# Nanobody substitutions against the sulfur carrier protein TusA

The target was the sulfur carrier protein TusA from *Gilliamella*.

Target sequence: MKADKELNTTGLRCPEPIMMVRKTMRELAVGQVLLVIADDLATTRDIPSFCRHMDHELLSSQIECPPFYYWIKKMH

Starting nanobody, numbered sequentially along the chain: QVQLQESGGGLVQAGGSLRLSCAASGTDDGFNVMGWYRQAPGKEREFVATITRRGEPIYADSVKGRFTISRDNAKNTVYLQMNSLKPEDTAVYYCAVVESYGYTTMYWGQGTQVTVSS

Backbone model:
């Protein structure tokens, strides 16, 4: 997957990474893909939860080892 | 099948430099993320540097300013230029890649030894 925007949240802890994801997603157009990069373990729970609640699609993730990568498609 | 070929490791004196290379093959679409991790004896594998397809690098704090990651998308090759090496950089360095097409699979190289003597 190719990302339209990349967001680096490494070094940040809950709640900062998810707050930045929320803000950045508002700035995207529908159909655009955000790559989120994180090293806070809380993001492995928070980002999938955010995608479910906001009806965005979590296209793919890599959470085997830090840094973690999340590809999120803006659906509306 | 994805295959990784690492090179460039070796023995170097503190303050010296090394350049690691990792050529990746086995996919038509290339890789979203390529990078380097390292593992010192008795320690867990730790992040060193990664670089996205767009060329955005991320560095561990311990190497920032000394190491430079780059990639050649046409060759599916990632490089790590390691300058101002310290004994603390001694480790096995692993190449790692993430495929572009729809999958979350992370592929790992077999590792290359970097030893920094004082």

All structures and binding outcomes here were computed, and none was measured.

## Trial 1

T52M and V98L, in the binder's CDR2 and CDR3, left predicted binding about as tight as before. Neither the starting design nor the variant could be placed reliably on the target, so there were no contacts to interpret. The start remained the baseline.

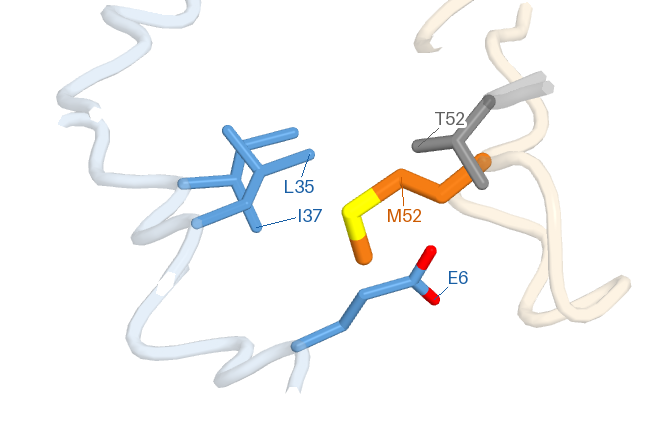
T52M near target Glu6, Leu35 and Ile37, with the old side chain gray, the new one orange and target residues blue. Here and below, any dashes link polar atoms that lie close in one sampled model; some don't hold up in repeat predictions, and the text doesn't count them.

## Trial 2

With E56T in CDR2 and M106L in CDR3, the binder's predicted hold tightened greatly. A credible pose emerged, in which Thr56 hydrogen-bonded to target Glu6 and Leu106 packed against target Gln62, Glu64 and Cys65. Removing a negative charge near Glu6 may have helped, but the two effects could not be separated. Both substitutions entered the baseline.

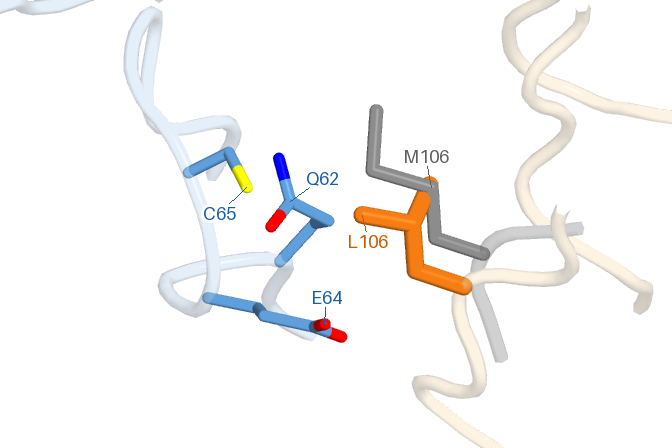
M106L with target Gln62, Glu64 and Cys65.

## Trial 3

N32F in CDR1 lowered predicted binding relative to the baseline. Asn32 had rested against target Trp71. The phenylalanine kept that contact and added target Met1, but binder Leu106 lost target Cys65. The ring may have nudged the binder out of its fit, and Asn32 stayed.

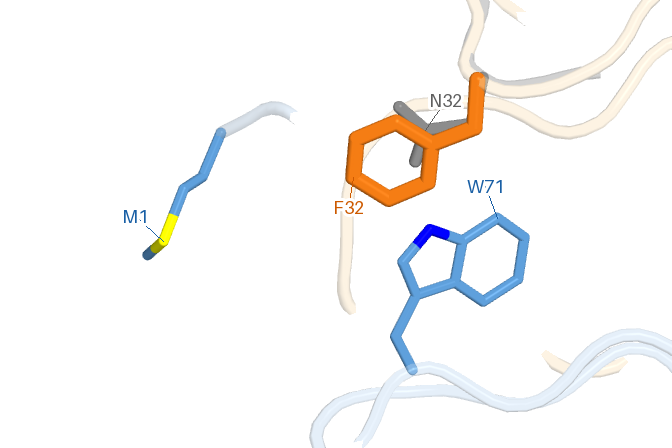
N32F with target Met1 and Trp71.

## Trial 4

T104A in CDR3 was predicted to leave the binder gripping more tightly. Like the threonine, Ala104 packed on target Ser61 and Gln62, but it also reached target Trp71 and made a backbone hydrogen bond to target Ser60. The smaller side chain probably let the loop settle closer to this strand. Binder Thr52 lost target Leu35 and binder Leu106 lost target Cys65, yet the variant became the baseline.

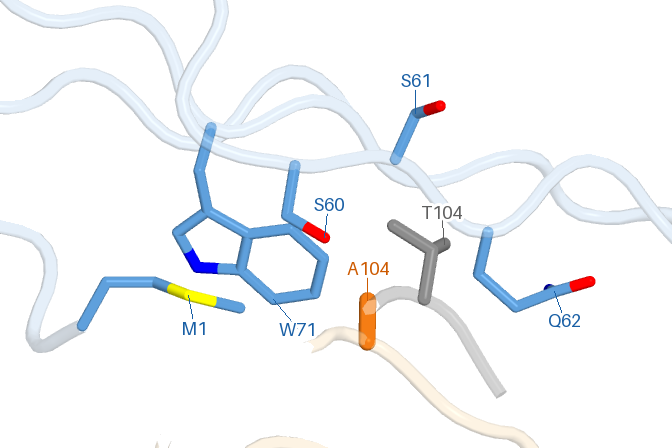
T104A with target Ser60, Ser61, Gln62 and Trp71.

## Trial 5

With R54T in CDR2 and Y103W in CDR3, the modelled hold was essentially unchanged. Arg54 had hydrogen-bonded to the backbone of target Asp4 and packed on target Glu6, whereas Thr54 hydrogen-bonded to Glu6. Tyr103 had only grazed target Met1 and Ser60, while Trp103 packed on target Leu59 and Ser60 and hydrogen-bonded to the Ser61 backbone. Either both substitutions were neutral or they cancelled. Neither was kept.

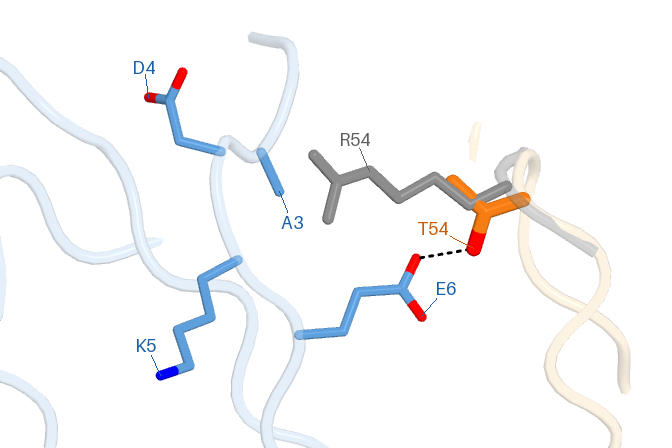
R54T with target Ala3, Asp4, Lys5 and Glu6.

## Trial 6

R54W on the binder sent predicted binding far below the baseline. The tryptophan lost the arginine's hydrogen bond to the target's Asp4 backbone and scarcely reached target Glu6. A rigid, bulky ring was apparently a poor match for this acidic patch, and Arg54 was retained.

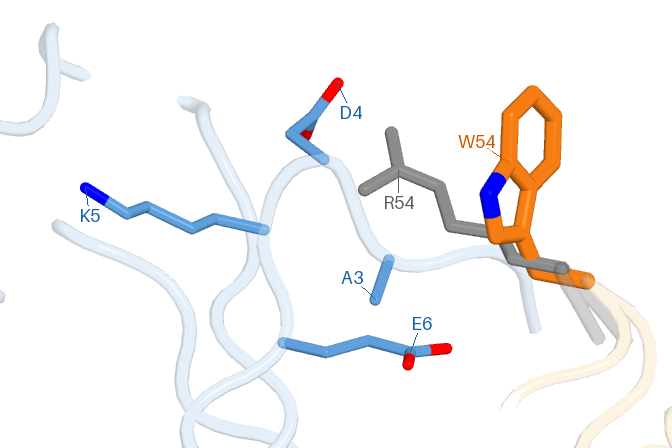
R54W with target Ala3, Asp4, Lys5 and Glu6.

## Trial 7

L106Q was predicted to leave the binder attached much more weakly. Leu106 had packed on target Gln62 and Glu64, and the glutamine kept only Gln62. Binder Ala104 gained a backbone hydrogen bond to Gln62 but lost its packing on target Ser61, and binder Arg54 lost its bond to target Asp4. Leucine, which was kept, may have steadied the whole pose by lying against the nonpolar stems of those polar side chains.

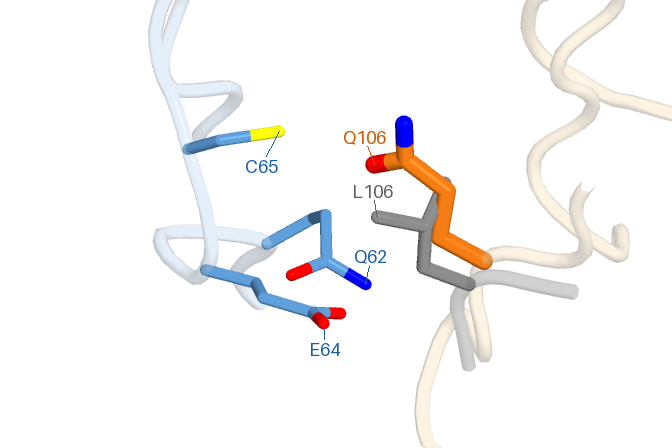
L106Q with target Gln62, Glu64 and Cys65.

## Trial 8

With L106T, the computed hold loosened sharply. The threonine only brushed target Gln62 and Glu64, presumably being too short to fill the leucine's space. Taken with the glutamine result, this suggested that the site needed both reach and a hydrophobic surface. The baseline stood.

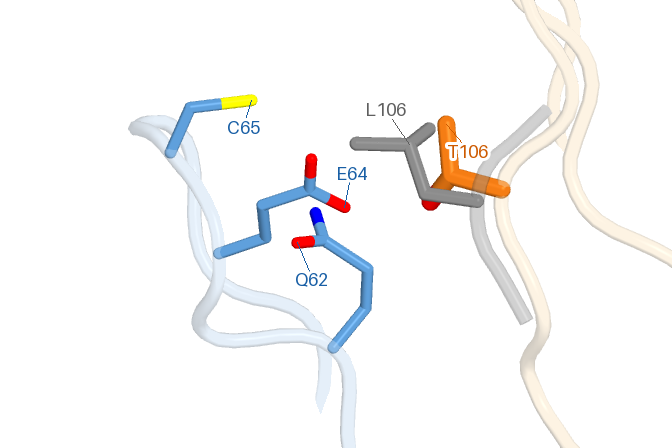
L106T with target Gln62, Glu64 and Cys65.

## Trial 9

T56Y and Y103F together brought predicted binding down. Tyr56 gave up the threonine's hydrogen bond to target Glu6, instead bonding to target Asn8 and packing on Asn8 and Ile37. Phe103 just skimmed target Ser60. Binder Thr52 regained target Leu35, while binder Arg54 lost its bond to target Asp4. The rearrangement around CDR2 seemed the likelier cause, though it was not isolated, and the pair was dropped.

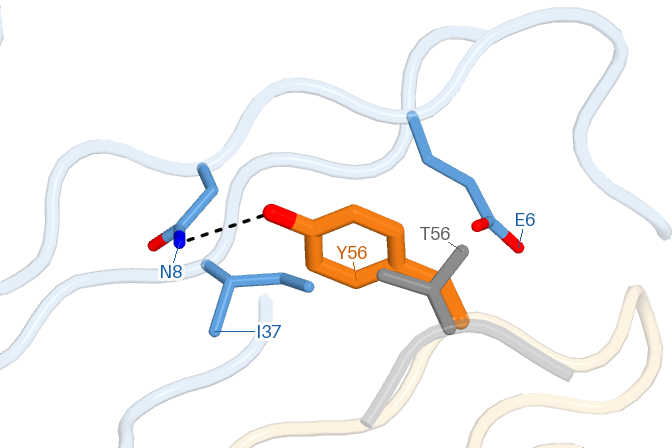
T56Y with target Glu6, Asn8 and Ile37.

## Trial 10

T50I and R54E, both in CDR2, were predicted to leave binding far weaker. Thr50 had hydrogen-bonded to target Tyr69 and Arg54 to the target's Asp4 backbone, but the variant had no reliable pose. Isoleucine lacks the hydroxyl, and glutamate would bring negative charge toward target Asp4 and Glu6, so either could have been responsible. Both were discarded.

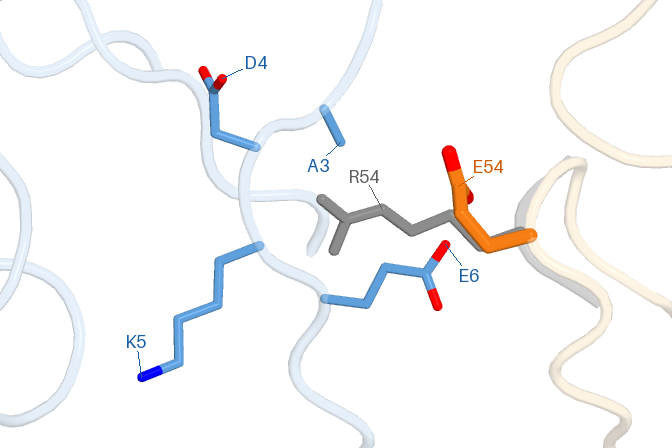
R54E, with the variant laid onto the earlier design's pose, beside target Ala3, Asp4, Lys5 and Glu6.

## Trial 11

With Y103L, the expected hold stayed about the same. The leucine made only glancing contact with target Ser60, much as the tyrosine had with Met1 and Ser60. This side chain seemed to contribute little, and the baseline kept Tyr103.

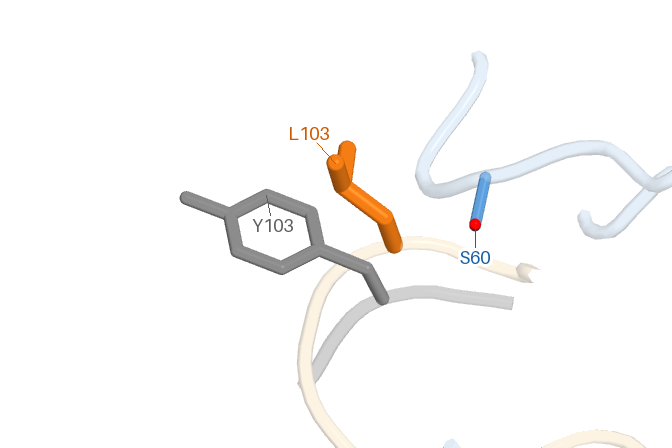
Y103L with target Ser60.

## Trial 12

I58V in CDR2 raised predicted binding over the baseline. Ile58 had packed on target Asn8 and Ile37, whereas Val58 sat against target Thr10 and Pro67, and binder Thr50 also reached Pro67. Trimming one methyl group may have let this edge of the binder seat better against the proline's loop. Val58 was carried forward.

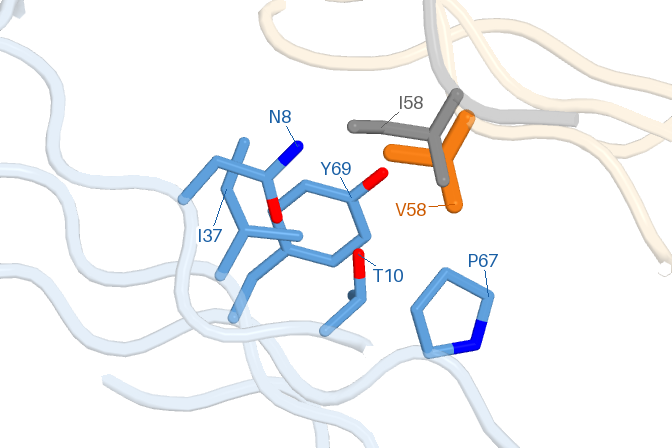
I58V with target Asn8, Thr10, Ile37 and Pro67.

## Trial 13

T52I was predicted to leave the binder much more loosely bound. Thr52 had both hydrogen-bonded to and packed on target Glu6, and with isoleucine the pose became uncertain. Replacing a hydroxyl with hydrocarbon beside a carboxylate plausibly cost an anchoring interaction, so Thr52 stayed.

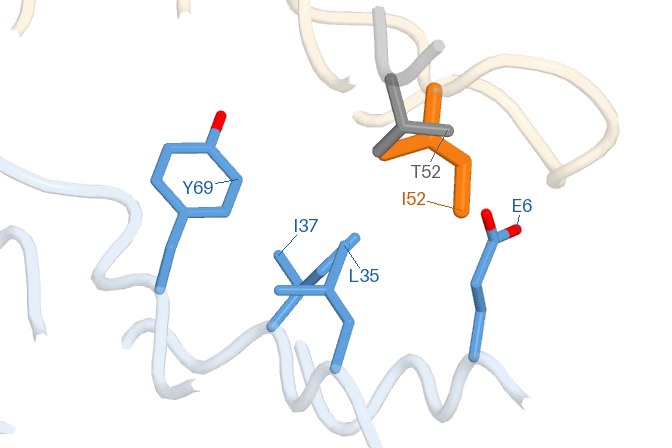
T52I with target Glu6, Leu35, Ile37 and Tyr69.

## Trial 14

With T56N and L106R, the modelled hold loosened greatly. Asn56 preserved the hydrogen bond to target Glu6. Arg106 still packed on target Gln62 and Cys65 and traded the leucine's packing on Glu64 for a salt bridge. Binder Tyr103 gained a backbone hydrogen bond to target Ser60, but binder Ala104 lost its packing on target Ser61 and Gln62. The earlier results at position 106 made the arginine the likelier culprit, without proving it. Neither substitution was retained.

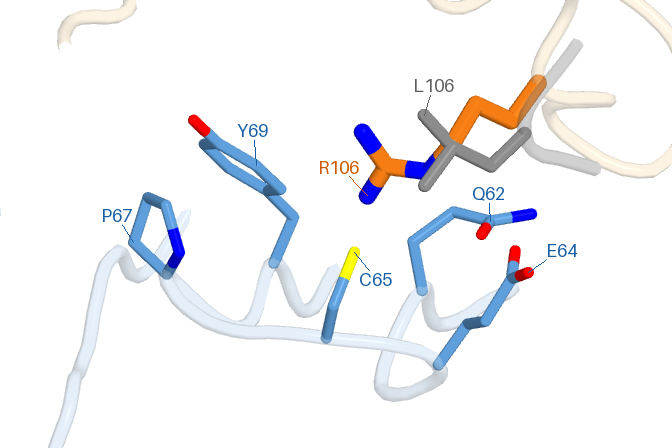
L106R with target Gln62, Glu64, Cys65, Pro67 and Tyr69.

## Trial 15

A104Q on the binder put predicted binding below the baseline. The glutamine packed on target Ser60 and Trp71 but lost the alanine's backbone hydrogen bond to Ser60 and its packing on Ser61 and Gln62. Binder Arg53 no longer lay near the like charge of target Lys2, but that did not compensate. As with threonine, a larger side chain appeared to hold the loop off the strand, and Ala104 remained.

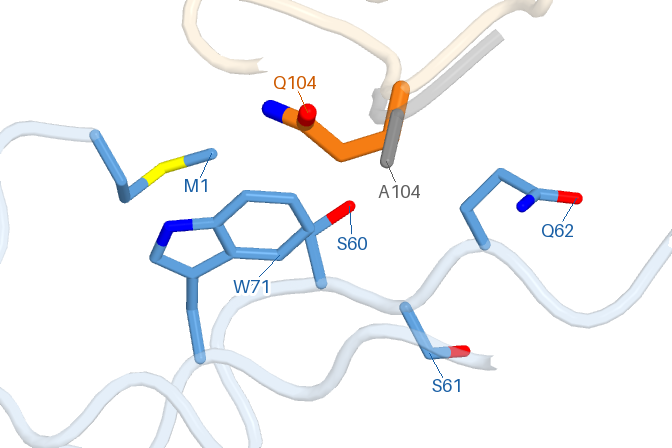
A104Q with target Ser60, Ser61, Gln62 and Trp71.

## Trial 16

G102R in CDR3 was predicted to leave the binder holding more tightly. Like the glycine, the arginine hardly touched target Met1 and Ser60, so its own contacts did not explain the gain. Binder Tyr101 formed a backbone-to-backbone hydrogen bond with Met1, while binder Thr50 lost target Pro67. Replacing a flexible glycine may have favored a more useful loop shape. Arg102 joined the baseline.

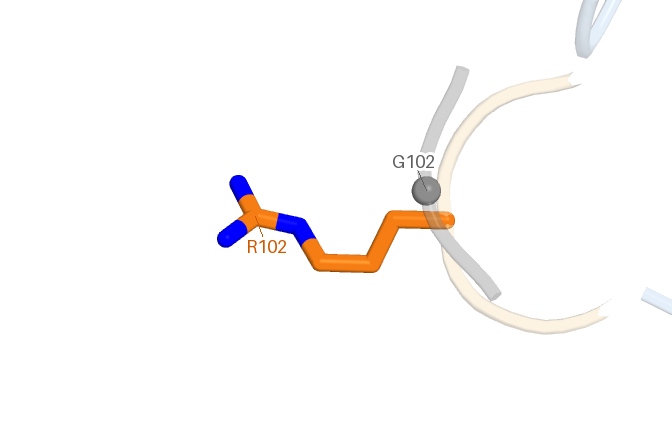
G102R, with no target residue close enough to be drawn.

## Trial 17

With Y103P, the computed hold changed little. The proline, like the tyrosine, made only marginal contact with target Ser60. Binder Arg102 gained a salt bridge to target Glu57 and packing on Leu59, but binder Tyr101 lost its bond to target Met1 and binder Ala104 its packing on target Ser61. These shifts may have balanced out, and the baseline was left as it was.

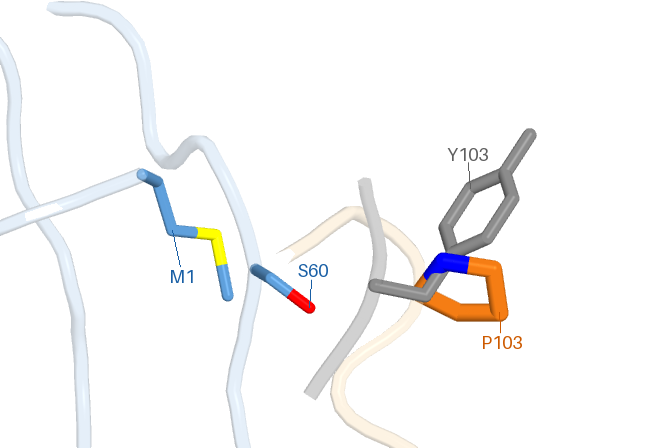
Y103P with target Met1 and Ser60.

## Trial 18

G30E in CDR1 reduced predicted binding. Gly30 had no stable contact with the target, while the glutamate formed a salt bridge with target Lys2. Binder Thr50 regained target Pro67, but binder Tyr101 lost its backbone bond to target Met1. An exposed salt bridge often yields little, and this one may have disturbed the target's N-terminus. Gly30 was kept.

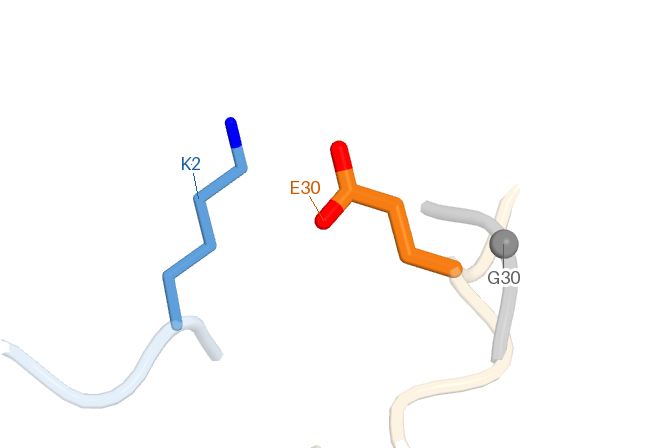
G30E with target Lys2.

## Trial 19

T50S was predicted to leave the binder less tightly bound. The serine preserved the hydrogen bond to target Tyr69. However, binder Val58 shifted from target Pro67 to Ile37, and the bonds from binder Arg54 to target Asp4 and from binder Tyr101 to target Met1 disappeared. A new hydrogen bond from binder Trp108 to target Glu64 did not make up for this. The threonine's methyl group probably helped set the binder's position, and Thr50 was retained.

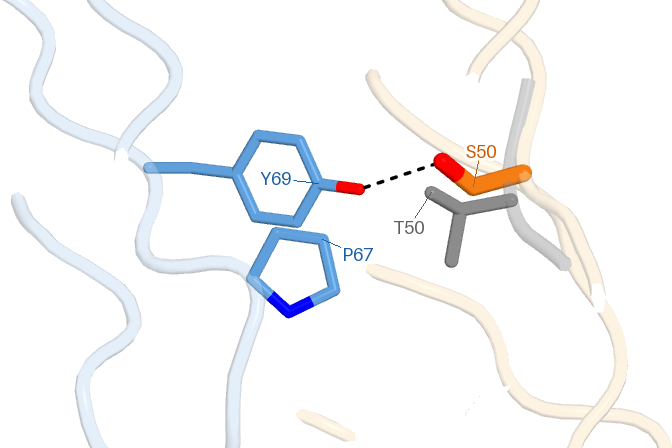
T50S with target Pro67 and Tyr69.

## The final design

The best design was the baseline from trial 16, carrying E56T, I58V, G102R, T104A and M106L. It had a confidently modelled interface and was predicted to bind far better than the start.

Final sequence: QVQLQESGGGLVQAGGSLRLSCAASGTDDGFNVMGWYRQAPGKEREFVATITRRGTPVYADSVKGRFTISRDNAKNTVYLQMNSLKPEDTAVYYCAVVESYRYATLYWGQGTQVTVSS

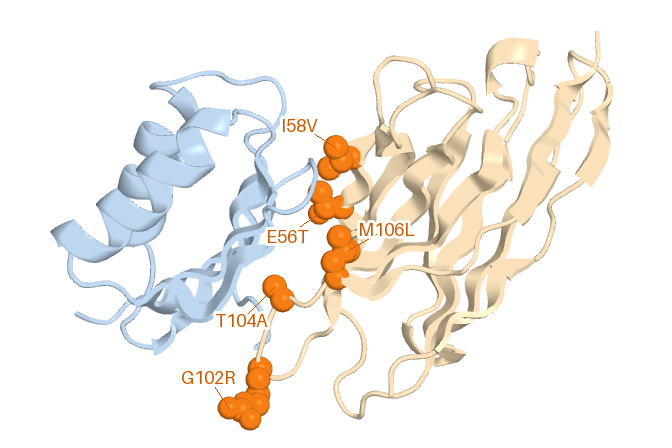
The final complex, with the target pale blue, the binder pale orange and the side chains that differ from the start as orange spheres.

## What this target wants from a binder

Around target Asp4 and Glu6, the predictions favored hydrogen-bond donors in CDR2: threonines at binder positions 52 and 56, and Arg54 reaching the target backbone. Variants with bulky hydrophobic or acidic residues there did worse, though several carried another substitution. Nearby, threonine at binder position 50 suited target Tyr69, and a compact valine at 58 suited target Thr10 and Pro67.

Along target residues 60 to 65, the predictions favored a small alanine at binder position 104, whose backbone could reach Ser60, and leucine at 106 against Gln62 and Glu64. Every variant with a polar or charged residue at 106 fared far worse. Arginine was preferred to glycine at 102, perhaps indirectly, while 103 tolerated very different side chains.

In the final model, binder Asn32, Val33, Val98 and Ala104 surrounded target Trp71. The binder's framework residues Tyr37, Phe47 and Trp108 covered target Cys65 to Pro67, and the backbones of binder Ser100 and Tyr101 held target Met1. The predictions favored preserving this close fit, and avoiding an added ring or salt bridge that came at the expense of existing packing and backbone hydrogen bonds.